# Designing an antibody Fv against a Chlorobium DUF2188 domain-containing protein

Target, the DUF2188 domain-containing protein (residues unprefixed): MKIKQDRTVYVREDGLWVNQLNMDPWTATHHATQNDALFAAREMLKTDGGGELTLLSADGAVEFQEMVCP

Starting Fv (heavy chain H: and light chain L:, each numbered sequentially): VH: QVQLVQSGAEVKKPGASVKVSCKASGYTSLLFVDNWMRQAPGQGLEWMGWIQLIGGYTKYADKFQGRVTFTLDTSISTAYMELSRLRSDDTAVYYCARGNMRDWALAYWGQGTLVTVSS VL: DVVMTQSPLSLPVTLGQPASISCRSSQSLYDEYDGNLLHWYLQKPGQSPQLLIYKASNRASGVPDRFSGSGSGTDFTLKISRVEAEDVGVYYCMQVRQLPFTFGQGTKLEIK

Predicted structure:
């Protein structure tokens, strides 16, 4: 059974972008731009066997979701 | 601007299960995480676990792993906690509280649900 | 598990006088990006807990400025500059640096 690797990208109030592992939120990376956070999330998902990537707007709604394959 | 309203008090026998609801109203965000705590009579607070609004991902404190299940019904903005194989030392007030994934500060609390387990 | 130790456990205070509550953790609660992941709650008699201070030093919305939090790493303090009757209750610190989240034992503040 595969371990879920789903990640969420969102922005903090201070403008820093977070690439967070949903199953372990303390395993996160921080980035200056949205694009850098999305790139990191996609690369980690590719390396870790794939999973769902969700981008949230500043108010916590889904901007998009994508399945990232290894 | 978020309100959490829990279901009413319950009396259960040892071996039974209980399901407590926590209905949210007001502002919502997929960054929110609903936490469950309990407080035995005259005792302090104990964290039981959380469920993320995004994706319904759960974590359970080891003590409750295998006995507790958190679920969400997003259509009615309600979280549930089900605790099985009840015993007398599960008698407590059970709280839901809402925080967010960044700081986990529990800014909004339900009113509590007393669950009494007695023969 | 991170053990949270509060002192004192019972705190009788004269109305109008300052109060101080200590909370120590068995491990550092500091995070490079989020600071000190330690929160304070007040549970007034017969009520649910309410957030007072988050991330060690930030007052929650609606909390009077007579409440302040300080500390870093493993040692944290909640201070009330002048205790009022409405401050009666049990104060809890909570760490959220790692799972499982853990609370201190509580400090019962009473007016003497």
């Amino acid at each position: 059974m595969k371990i879920k690797q789903d990640r969420t990208v969102y922005v903090r109030e201070d403008g820093l972008w977070v690439n967070q592992l949903n199953m372990d939120p303390w395993t996160a990376t921080h980035h200056a731009t949205q694009n850098d956070a999305l790139f990191a999330a996609r690369e980690m998902l590719k390396t870790d066997g794939g999973g769902e990537l969700t981008l949230l707007s500043a108010d916590g709604a889904v901007e998009f979701q994508e399945m990232v394959c290894p | 601007q978020v309100q959490l309203v829990q279901s009413g008090a319950e009396v259960k026998k040892p071996g039974a299960s209980v399901k407590v609801s926590c209905k949210a109203s007001g502002y919502t965000s997929l960054l929110f995480v609903d936490n469950w705590m309990r407080q035995a009579p005259g005792q302090g607070l104990e964290w039981m676990g959380w469920i993320q609004l995004i994706g319904g991902y759960t974590k359970y404190a080891d003590k409750f792993q295998g006995r507790v299940t958190f679920t969400l019904d997003t259509s009615i903005s309600t979280a549930y906690m089900e605790l099985s194989r009840l015993r007398s030392d599960d008698t407590a007030v059970y709280y839901c509280a809402r925080g967010n994934m960044r700081d986990w500060a529990l800014a909004y609390w339900g009113q509590g649900t007393l669950v009494t387990v007695s023969s | 598990d991170v053990v949270m130790t509060q002192s004192p456990l019972s705190l009788p205070v004269t109305l109008g006088q300052p109060a101080s509550i200590s909370c120590r953790s068995s491990q550092s609660l500091y995070d490079e990006y989020d600071g000190n992941l330690l929160h304070w709650y007040l549970q007034k008699p017969g009520q649910s807990p309410q957030l007072l201070i988050y991330k060690a030093s930030n007052r929650a919305s609606g909390v009077p400025d007579r409440f302040s939090g300080s500390g870093s790493g493993t040692d944290f303090t909640l201070k009330i500059s002048r205790v009022e009757a409405e401050d009666v209750g049990v104060y809890y610190c909570m760490q959220v640096r790692q799972l499982p989240f853990t609370f201190g034992q509580g400090t019962k503040l009473e007016i003497k």

Every structure and binding outcome here is computed, not measured.

## 1. H:p.Arg102Trp

What happens when tryptophan replaces this arginine in CDR-H3?

Result: The swap is expected to enhance affinity. H:Arg102 lies against target Tyr10 and Arg12; tryptophan keeps both and reaches Glu13, although H:Ile54 loses Thr54. A broad, neutral ring probably suits the neighborhood of Arg12 better than another positive charge. This variant becomes the parent.

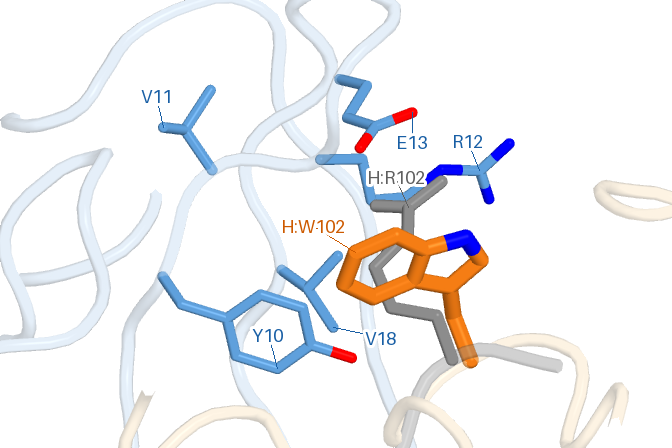
H:p.Arg102Trp, with the old side chain gray, the new one orange, and target residues including Tyr10, Arg12 and Glu13 blue. These views use one predicted model apiece and draw its polar contacts as dashes; a bond that most other predictions lack is treated as absent in the text.

## 2. H:p.Thr28Asn

Does asparagine in place of threonine matter in CDR-H1?

Result: Affinity is expected to stay about the same, and the parent stands. Either residue only grazes target Asp59, so little seems at stake here.

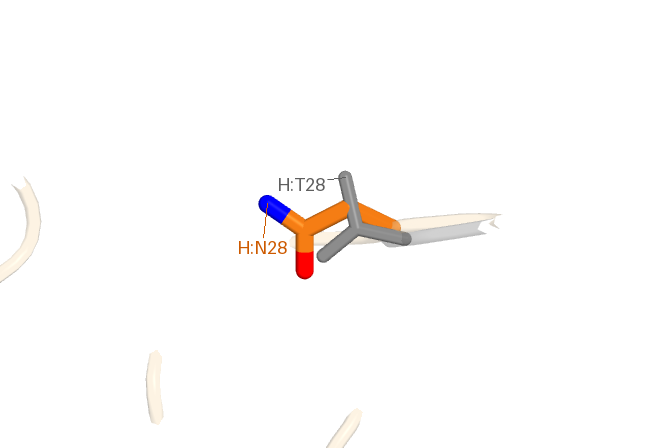
H:p.Thr28Asn, with no target residue near enough to draw.

## 3. H:p.Trp104Tyr, L:p.Asp34Asn and L:p.Val96Ile

What comes of a smaller ring in CDR-H3, a neutral amide in CDR-L1 and an extra carbon in CDR-L3?

Result: Together they are expected to enhance affinity, and all three enter the parent. H:Tyr104 keeps target Trp26 but gives up Pro25. L:Asn34 hydrogen-bonds to Arg12 where aspartate forms a salt bridge, and L:Ile96, like valine, only brushes Trp26. These contacts do not explain the gain, and this variant cannot assign it to any one swap.

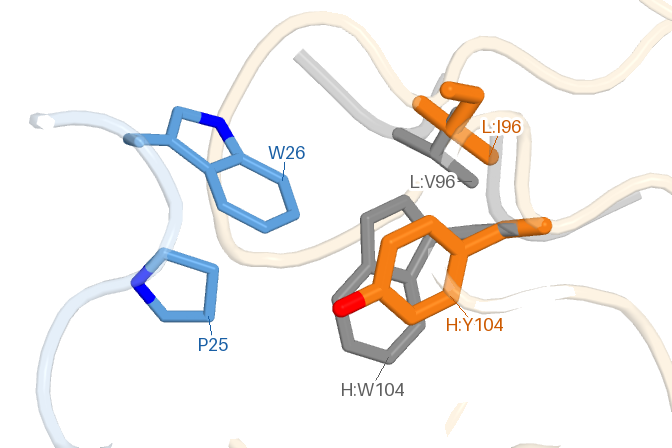
H:p.Trp104Tyr and L:p.Val96Ile beside target Pro25 and Trp26.

## 4. H:p.Tyr57His, H:p.Trp102Met and L:p.Phe101Pro

What if aromatic residues in CDR-H2, CDR-H3 and CDR-L3 change together?

Result: This is expected to reduce affinity greatly, so the parent stays. H:His57 retains target Asn22 and Met23, hydrogen-bonding to the former, but loses Lys2 and the hydrogen bond to Asp6. H:Met102 misses Glu13, and L:Pro101 leaves Trp26. New contacts elsewhere apparently cannot compensate, though each swap's share is unclear.

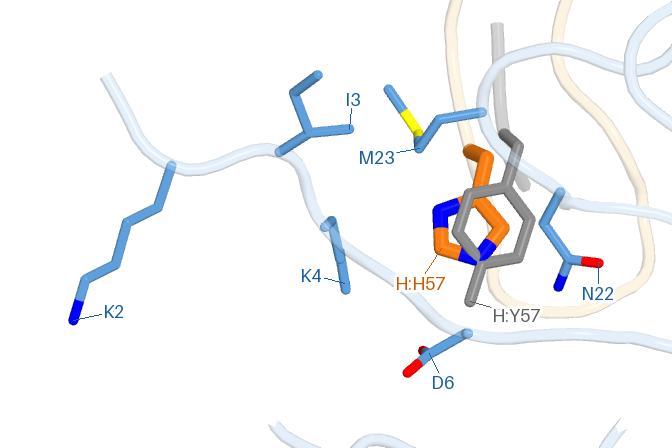
H:p.Tyr57His among target Lys2, Asp6, Asn22 and Met23.

## 5. H:p.Trp102Phe

How does phenylalanine compare with tryptophan in CDR-H3?

Result: It is expected to reduce affinity, and tryptophan remains. The smaller ring holds target Tyr10 but neither Arg12 nor Glu13, while contacts around Trp26 reshuffle. Reach, beyond aromatic character alone, seems to matter.

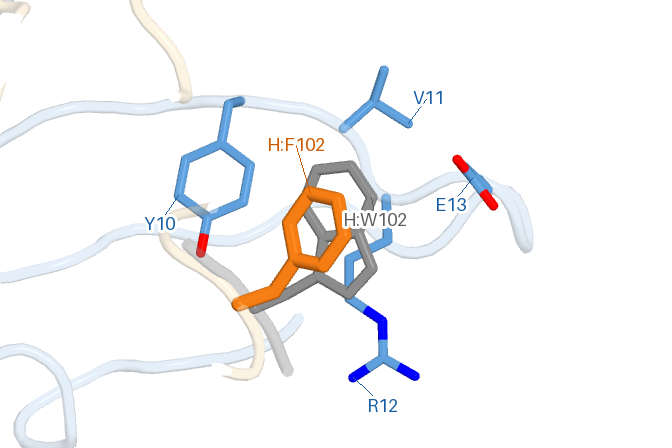
H:p.Trp102Phe near target Tyr10, Arg12 and Glu13.

## 6. H:p.Tyr104Phe

What does removing this CDR-H3 hydroxyl do?

Result: Its removal is expected to reduce affinity, so tyrosine stays. Both rings rest against target Trp26, but L:Arg97 loses its backbone hydrogen bond to that residue while H:Met101 gains contact with Gln20. The hydroxyl has no evident target partner and may act by positioning nearby loops.

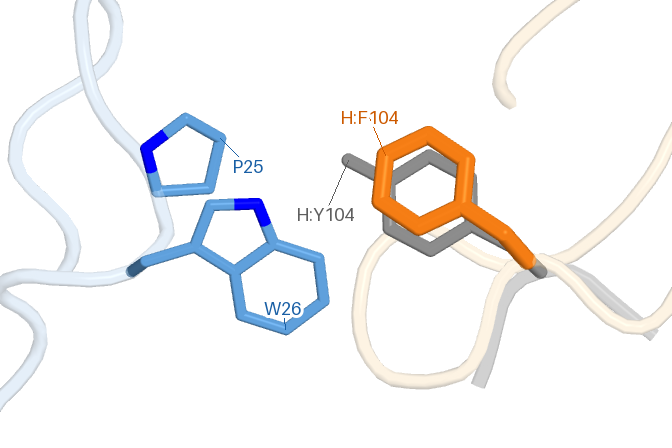
H:p.Tyr104Phe with target Pro25 and Trp26.

## 7. L:p.Asn34Ser

How does a shorter polar side chain fare in CDR-L1?

Result: Predicted affinity is essentially unchanged, and the parent is kept. Serine, like asparagine, hydrogen-bonds to target Arg12, which may explain the tolerance even though H:Tyr57 loses its packing against Asp6.

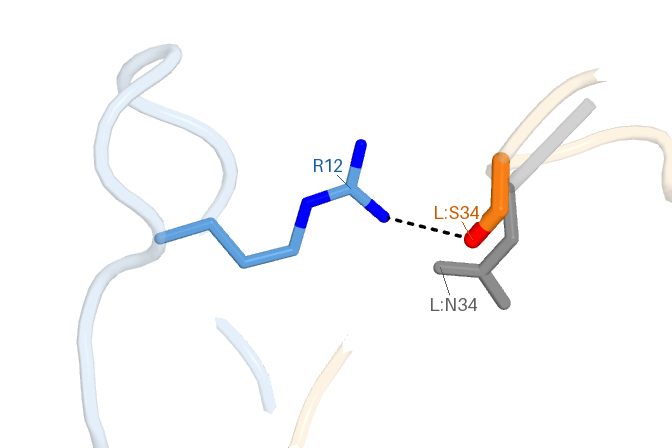
L:p.Asn34Ser beside target Arg12.

## 8. H:p.Trp102Arg, L:p.Asn34Asp and L:p.Arg97Leu

Suppose two starting residues return and CDR-L3 takes a leucine: what follows?

Result: The combination is expected to reduce affinity sharply and is dropped. H:Arg102 only skims target Tyr10 and Arg12 and misses Glu13, while H:Met101 shifts from Tyr10 to Gln20. L:Asp34 restores the salt bridge to Arg12, and L:Leu97 preserves the backbone bond to Trp26. Thinner packing around Tyr10 is a plausible cause, but the swaps are not separated here.

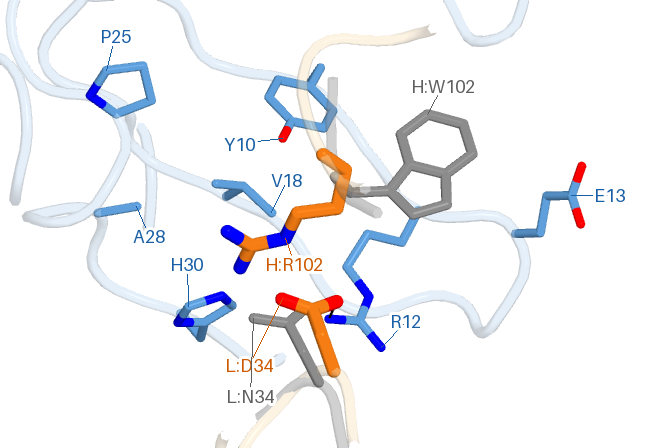
H:p.Trp102Arg and L:p.Asn34Asp with target Tyr10, Arg12, Glu13 and His30.

## 9. L:p.Phe101Tyr

What does adding a hydroxyl to this CDR-L3 ring do?

Result: The addition is expected to enhance affinity, making this the new parent. The ring's own contact with target Trp26 fades, L:Arg97 and L:Leu99 lose contacts there, and L:Tyr33 leaves Leu16. However, H:Gln52 gains a hydrogen bond to Asn22, H:Lys59 settles against Met23, and H:Met101 forms a backbone hydrogen bond to Gln20. The benefit may therefore be indirect, through a reseated heavy chain.

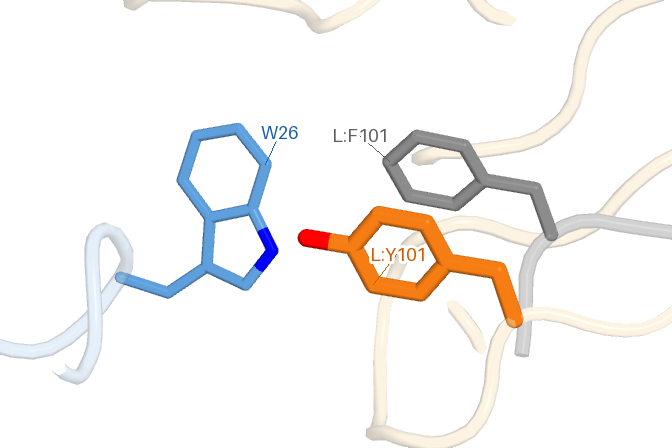
L:p.Phe101Tyr next to target Trp26.

## 10. H:p.Met101Val

How does short, branched valine compare with methionine in CDR-H3?

Result: A large reduction in affinity is expected, and methionine stays. Valine still meets target Tyr10, but the backbone bond to Gln20 disappears, as do the H:Gln52 bond to Asn22 and the H:Ile54 contact with Leu56. Branching near the backbone may distort the loop.

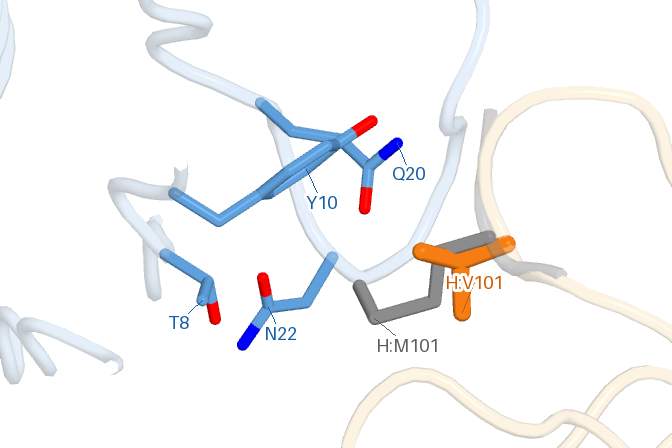
H:p.Met101Val among target Thr8, Tyr10, Gln20 and Asn22.

## 11. H:p.Met101Trp

And a large ring at the same position?

Result: This too is expected to reduce affinity greatly and is set aside. Tryptophan touches target Thr8, Tyr10 and Gln20, yet the bonds to Gln20 and Asn22 again vanish, H:Trp102 loses Arg12, and H:Leu31 loses Gly60. Both replacements suggest that a slim, flexible chain fits best.

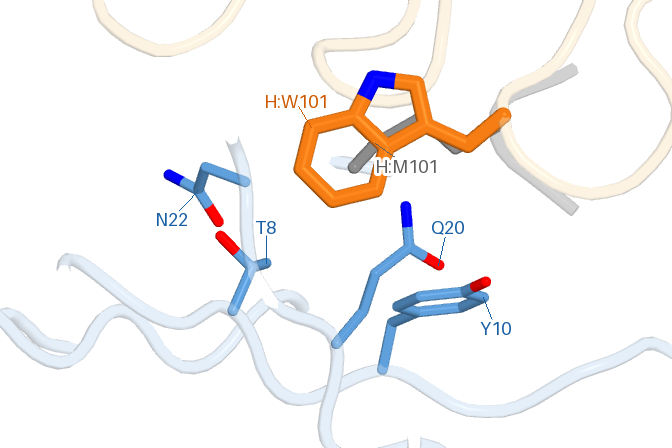
H:p.Met101Trp with target Thr8, Tyr10, Gln20 and Asn22.

## 12. H:p.Leu31Phe

What if this CDR-H1 leucine becomes aromatic?

Result: Expected affinity falls steeply, so leucine remains. Phenylalanine meets the same target residues, Tyr10, Leu56 and Gly60, but H:Leu30 loses Leu56, H:Ile54 loses Thr54, and H:Gln52 loses a bond to Asn22. The added bulk probably displaces its neighbors.

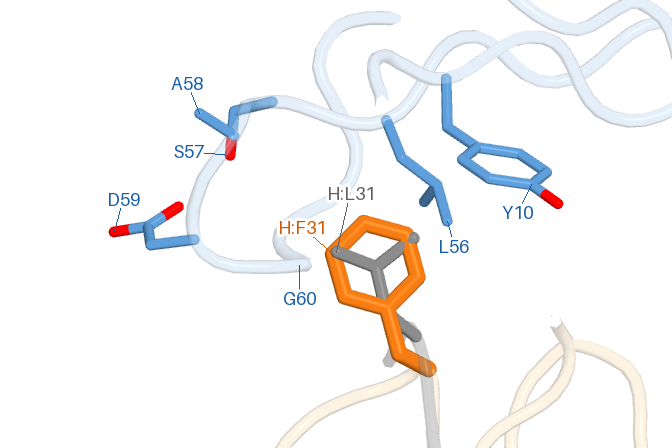
H:p.Leu31Phe near target Tyr10, Leu56 and Gly60.

## 13. L:p.Ile96Val

What happens when this CDR-L3 position alone returns to valine?

Result: The reversal is expected to reduce affinity, so isoleucine earns its place. In the current parent it both packs against target Trp26 and makes a backbone hydrogen bond to it; valine keeps only the bond. Heavy-chain contacts with Gln20, Asn22 and Pro25 also go, despite new bonds to Met23 and Trp26. The extra carbon seems to help seat Trp26.

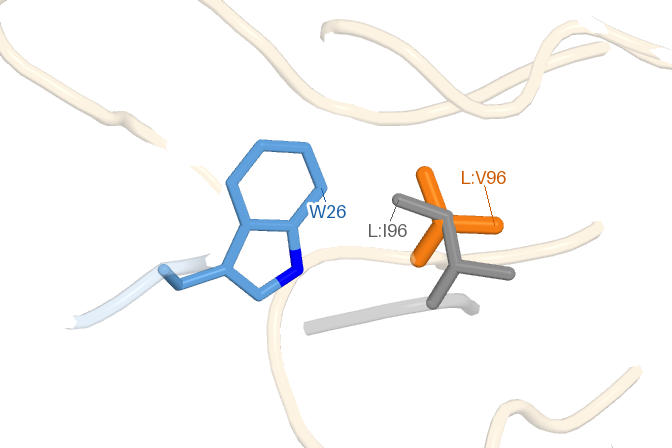
L:p.Ile96Val beside target Trp26.

## 14. L:p.Leu37Gln

How does a polar amide fare in place of this CDR-L1 leucine?

Result: Glutamine is expected to reduce affinity and is not kept. Leucine lies against target Trp26, whereas glutamine hardly reaches it; H:Ile54 and H:Gln52 lose contacts too. The target's indole ring likely prefers a nonpolar neighbor here.

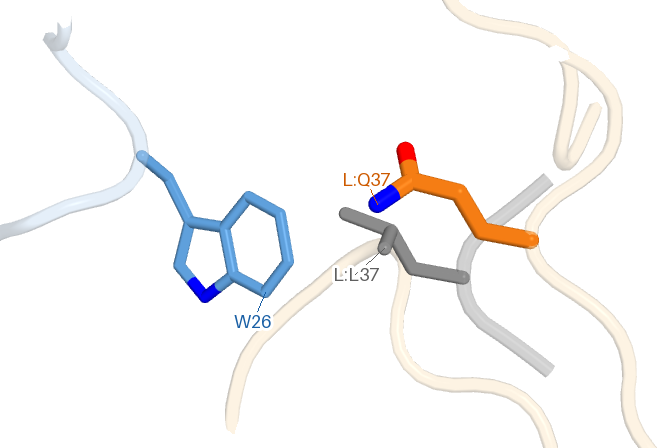
L:p.Leu37Gln next to target Trp26.

## 15. H:p.Trp50Tyr, H:p.Gly55Asp and H:p.Tyr57Glu

What do a smaller ring and two acids do to CDR-H2?

Result: They are expected to reduce affinity greatly, leaving the parent in place. H:Tyr50 only brushes target Pro25, where tryptophan packs. H:Asp55 adds a hydrogen bond to Asn22 that glycine lacks. H:Glu57 keeps Met23 and forms a salt bridge with Lys4, but abandons Lys2, Asp6 and Asn22. The new polar links apparently cannot replace the lost packing, though no single swap can be blamed.

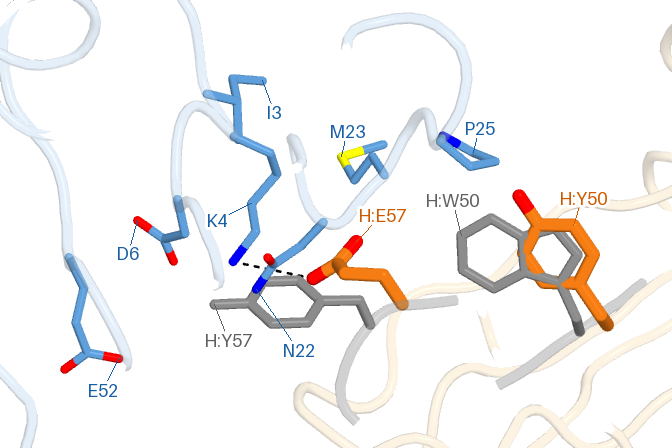
H:p.Tyr57Glu and H:p.Trp50Tyr among target Lys4, Asp6, Asn22, Met23 and Pro25.

## 16. H:p.Ile54Leu

Does moving a side-chain branch in CDR-H2 matter?

Result: The move is expected to reduce affinity, and isoleucine stays. Leucine keeps target Thr54 and Leu56 and adds Thr8. Nearby, H:Tyr57 and H:Lys59 gain hydrogen bonds while H:Gln52 loses one to Asn22. The contacts offer no clear explanation.

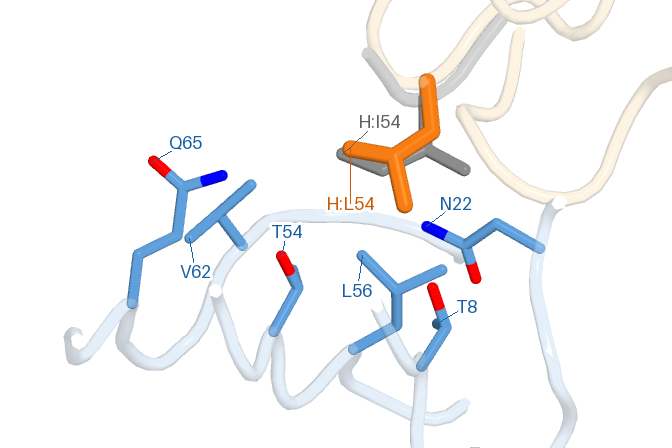
H:p.Ile54Leu with target Thr8, Thr54 and Leu56.

## 17. H:p.Trp102Met

What does methionine do at this CDR-H3 position on its own?

Result: Reduced affinity is expected, so the parent keeps tryptophan. Methionine covers target Tyr10 and Arg12 but misses Glu13, as arginine and phenylalanine do. This again points to the breadth of the indole ring.

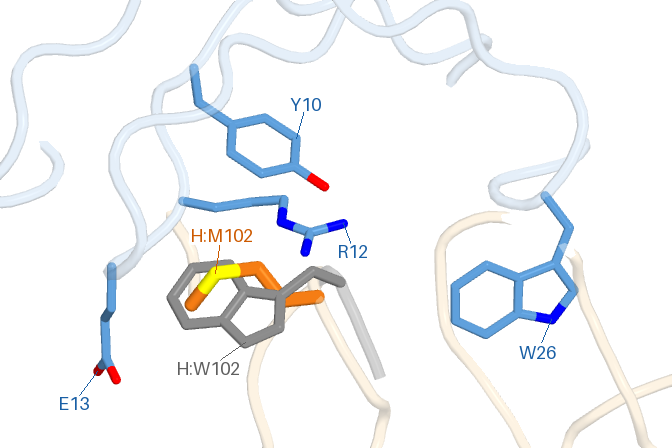
H:p.Trp102Met near target Tyr10, Arg12 and Glu13.

## What does this target want from a binder?

The best design is variant 9, which carries H:p.Arg102Trp, H:p.Trp104Tyr, L:p.Asp34Asn, L:p.Val96Ile and L:p.Phe101Tyr. Together these swaps are expected to enhance affinity greatly over the start, and the interface is predicted with confidence.

Final sequence: VH: QVQLVQSGAEVKKPGASVKVSCKASGYTSLLFVDNWMRQAPGQGLEWMGWIQLIGGYTKYADKFQGRVTFTLDTSISTAYMELSRLRSDDTAVYYCARGNMWDYALAYWGQGTLVTVSS VL: DVVMTQSPLSLPVTLGQPASISCRSSQSLYDEYNGNLLHWYLQKPGQSPQLLIYKASNRASGVPDRFSGSGSGTDFTLKISRVEAEDVGVYYCMQIRQLPYTFGQGTKLEIK

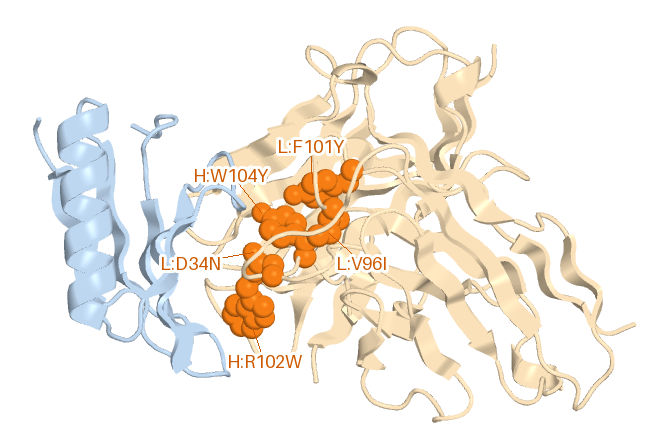
The final complex, with the target pale blue, the binder pale orange, and side chains that differ from the start as orange spheres.

Around target Tyr10, the predictions favor tryptophan at H:102, reaching across to Arg12 and Glu13, flexible methionine at H:101, with its backbone bond to Gln20, and leucine at H:31. Isoleucine is preferred at H:54, against Thr54 and Leu56.

Around target Pro25 and Trp26, they favor tyrosine at H:104 and nonpolar L:Leu37 and L:Ile96, with L:Tyr101 apparently helping indirectly. They also support keeping aromatic H:Trp50 against Pro25 and H:Tyr57 against Asp6, Asn22 and Met23, although these positions change only in combined variants. H:28 tolerates asparagine, and L:34 accepts asparagine or serine.

The predictions disfavor smaller side chains at H:102, branching or bulk at H:101, a ring at H:31, a polar amide at L:37 and the acidic version of CDR-H2. They tend to reward side chains that fit while leaving neighboring contacts intact, and an added contact or salt bridge does not by itself ensure higher predicted affinity.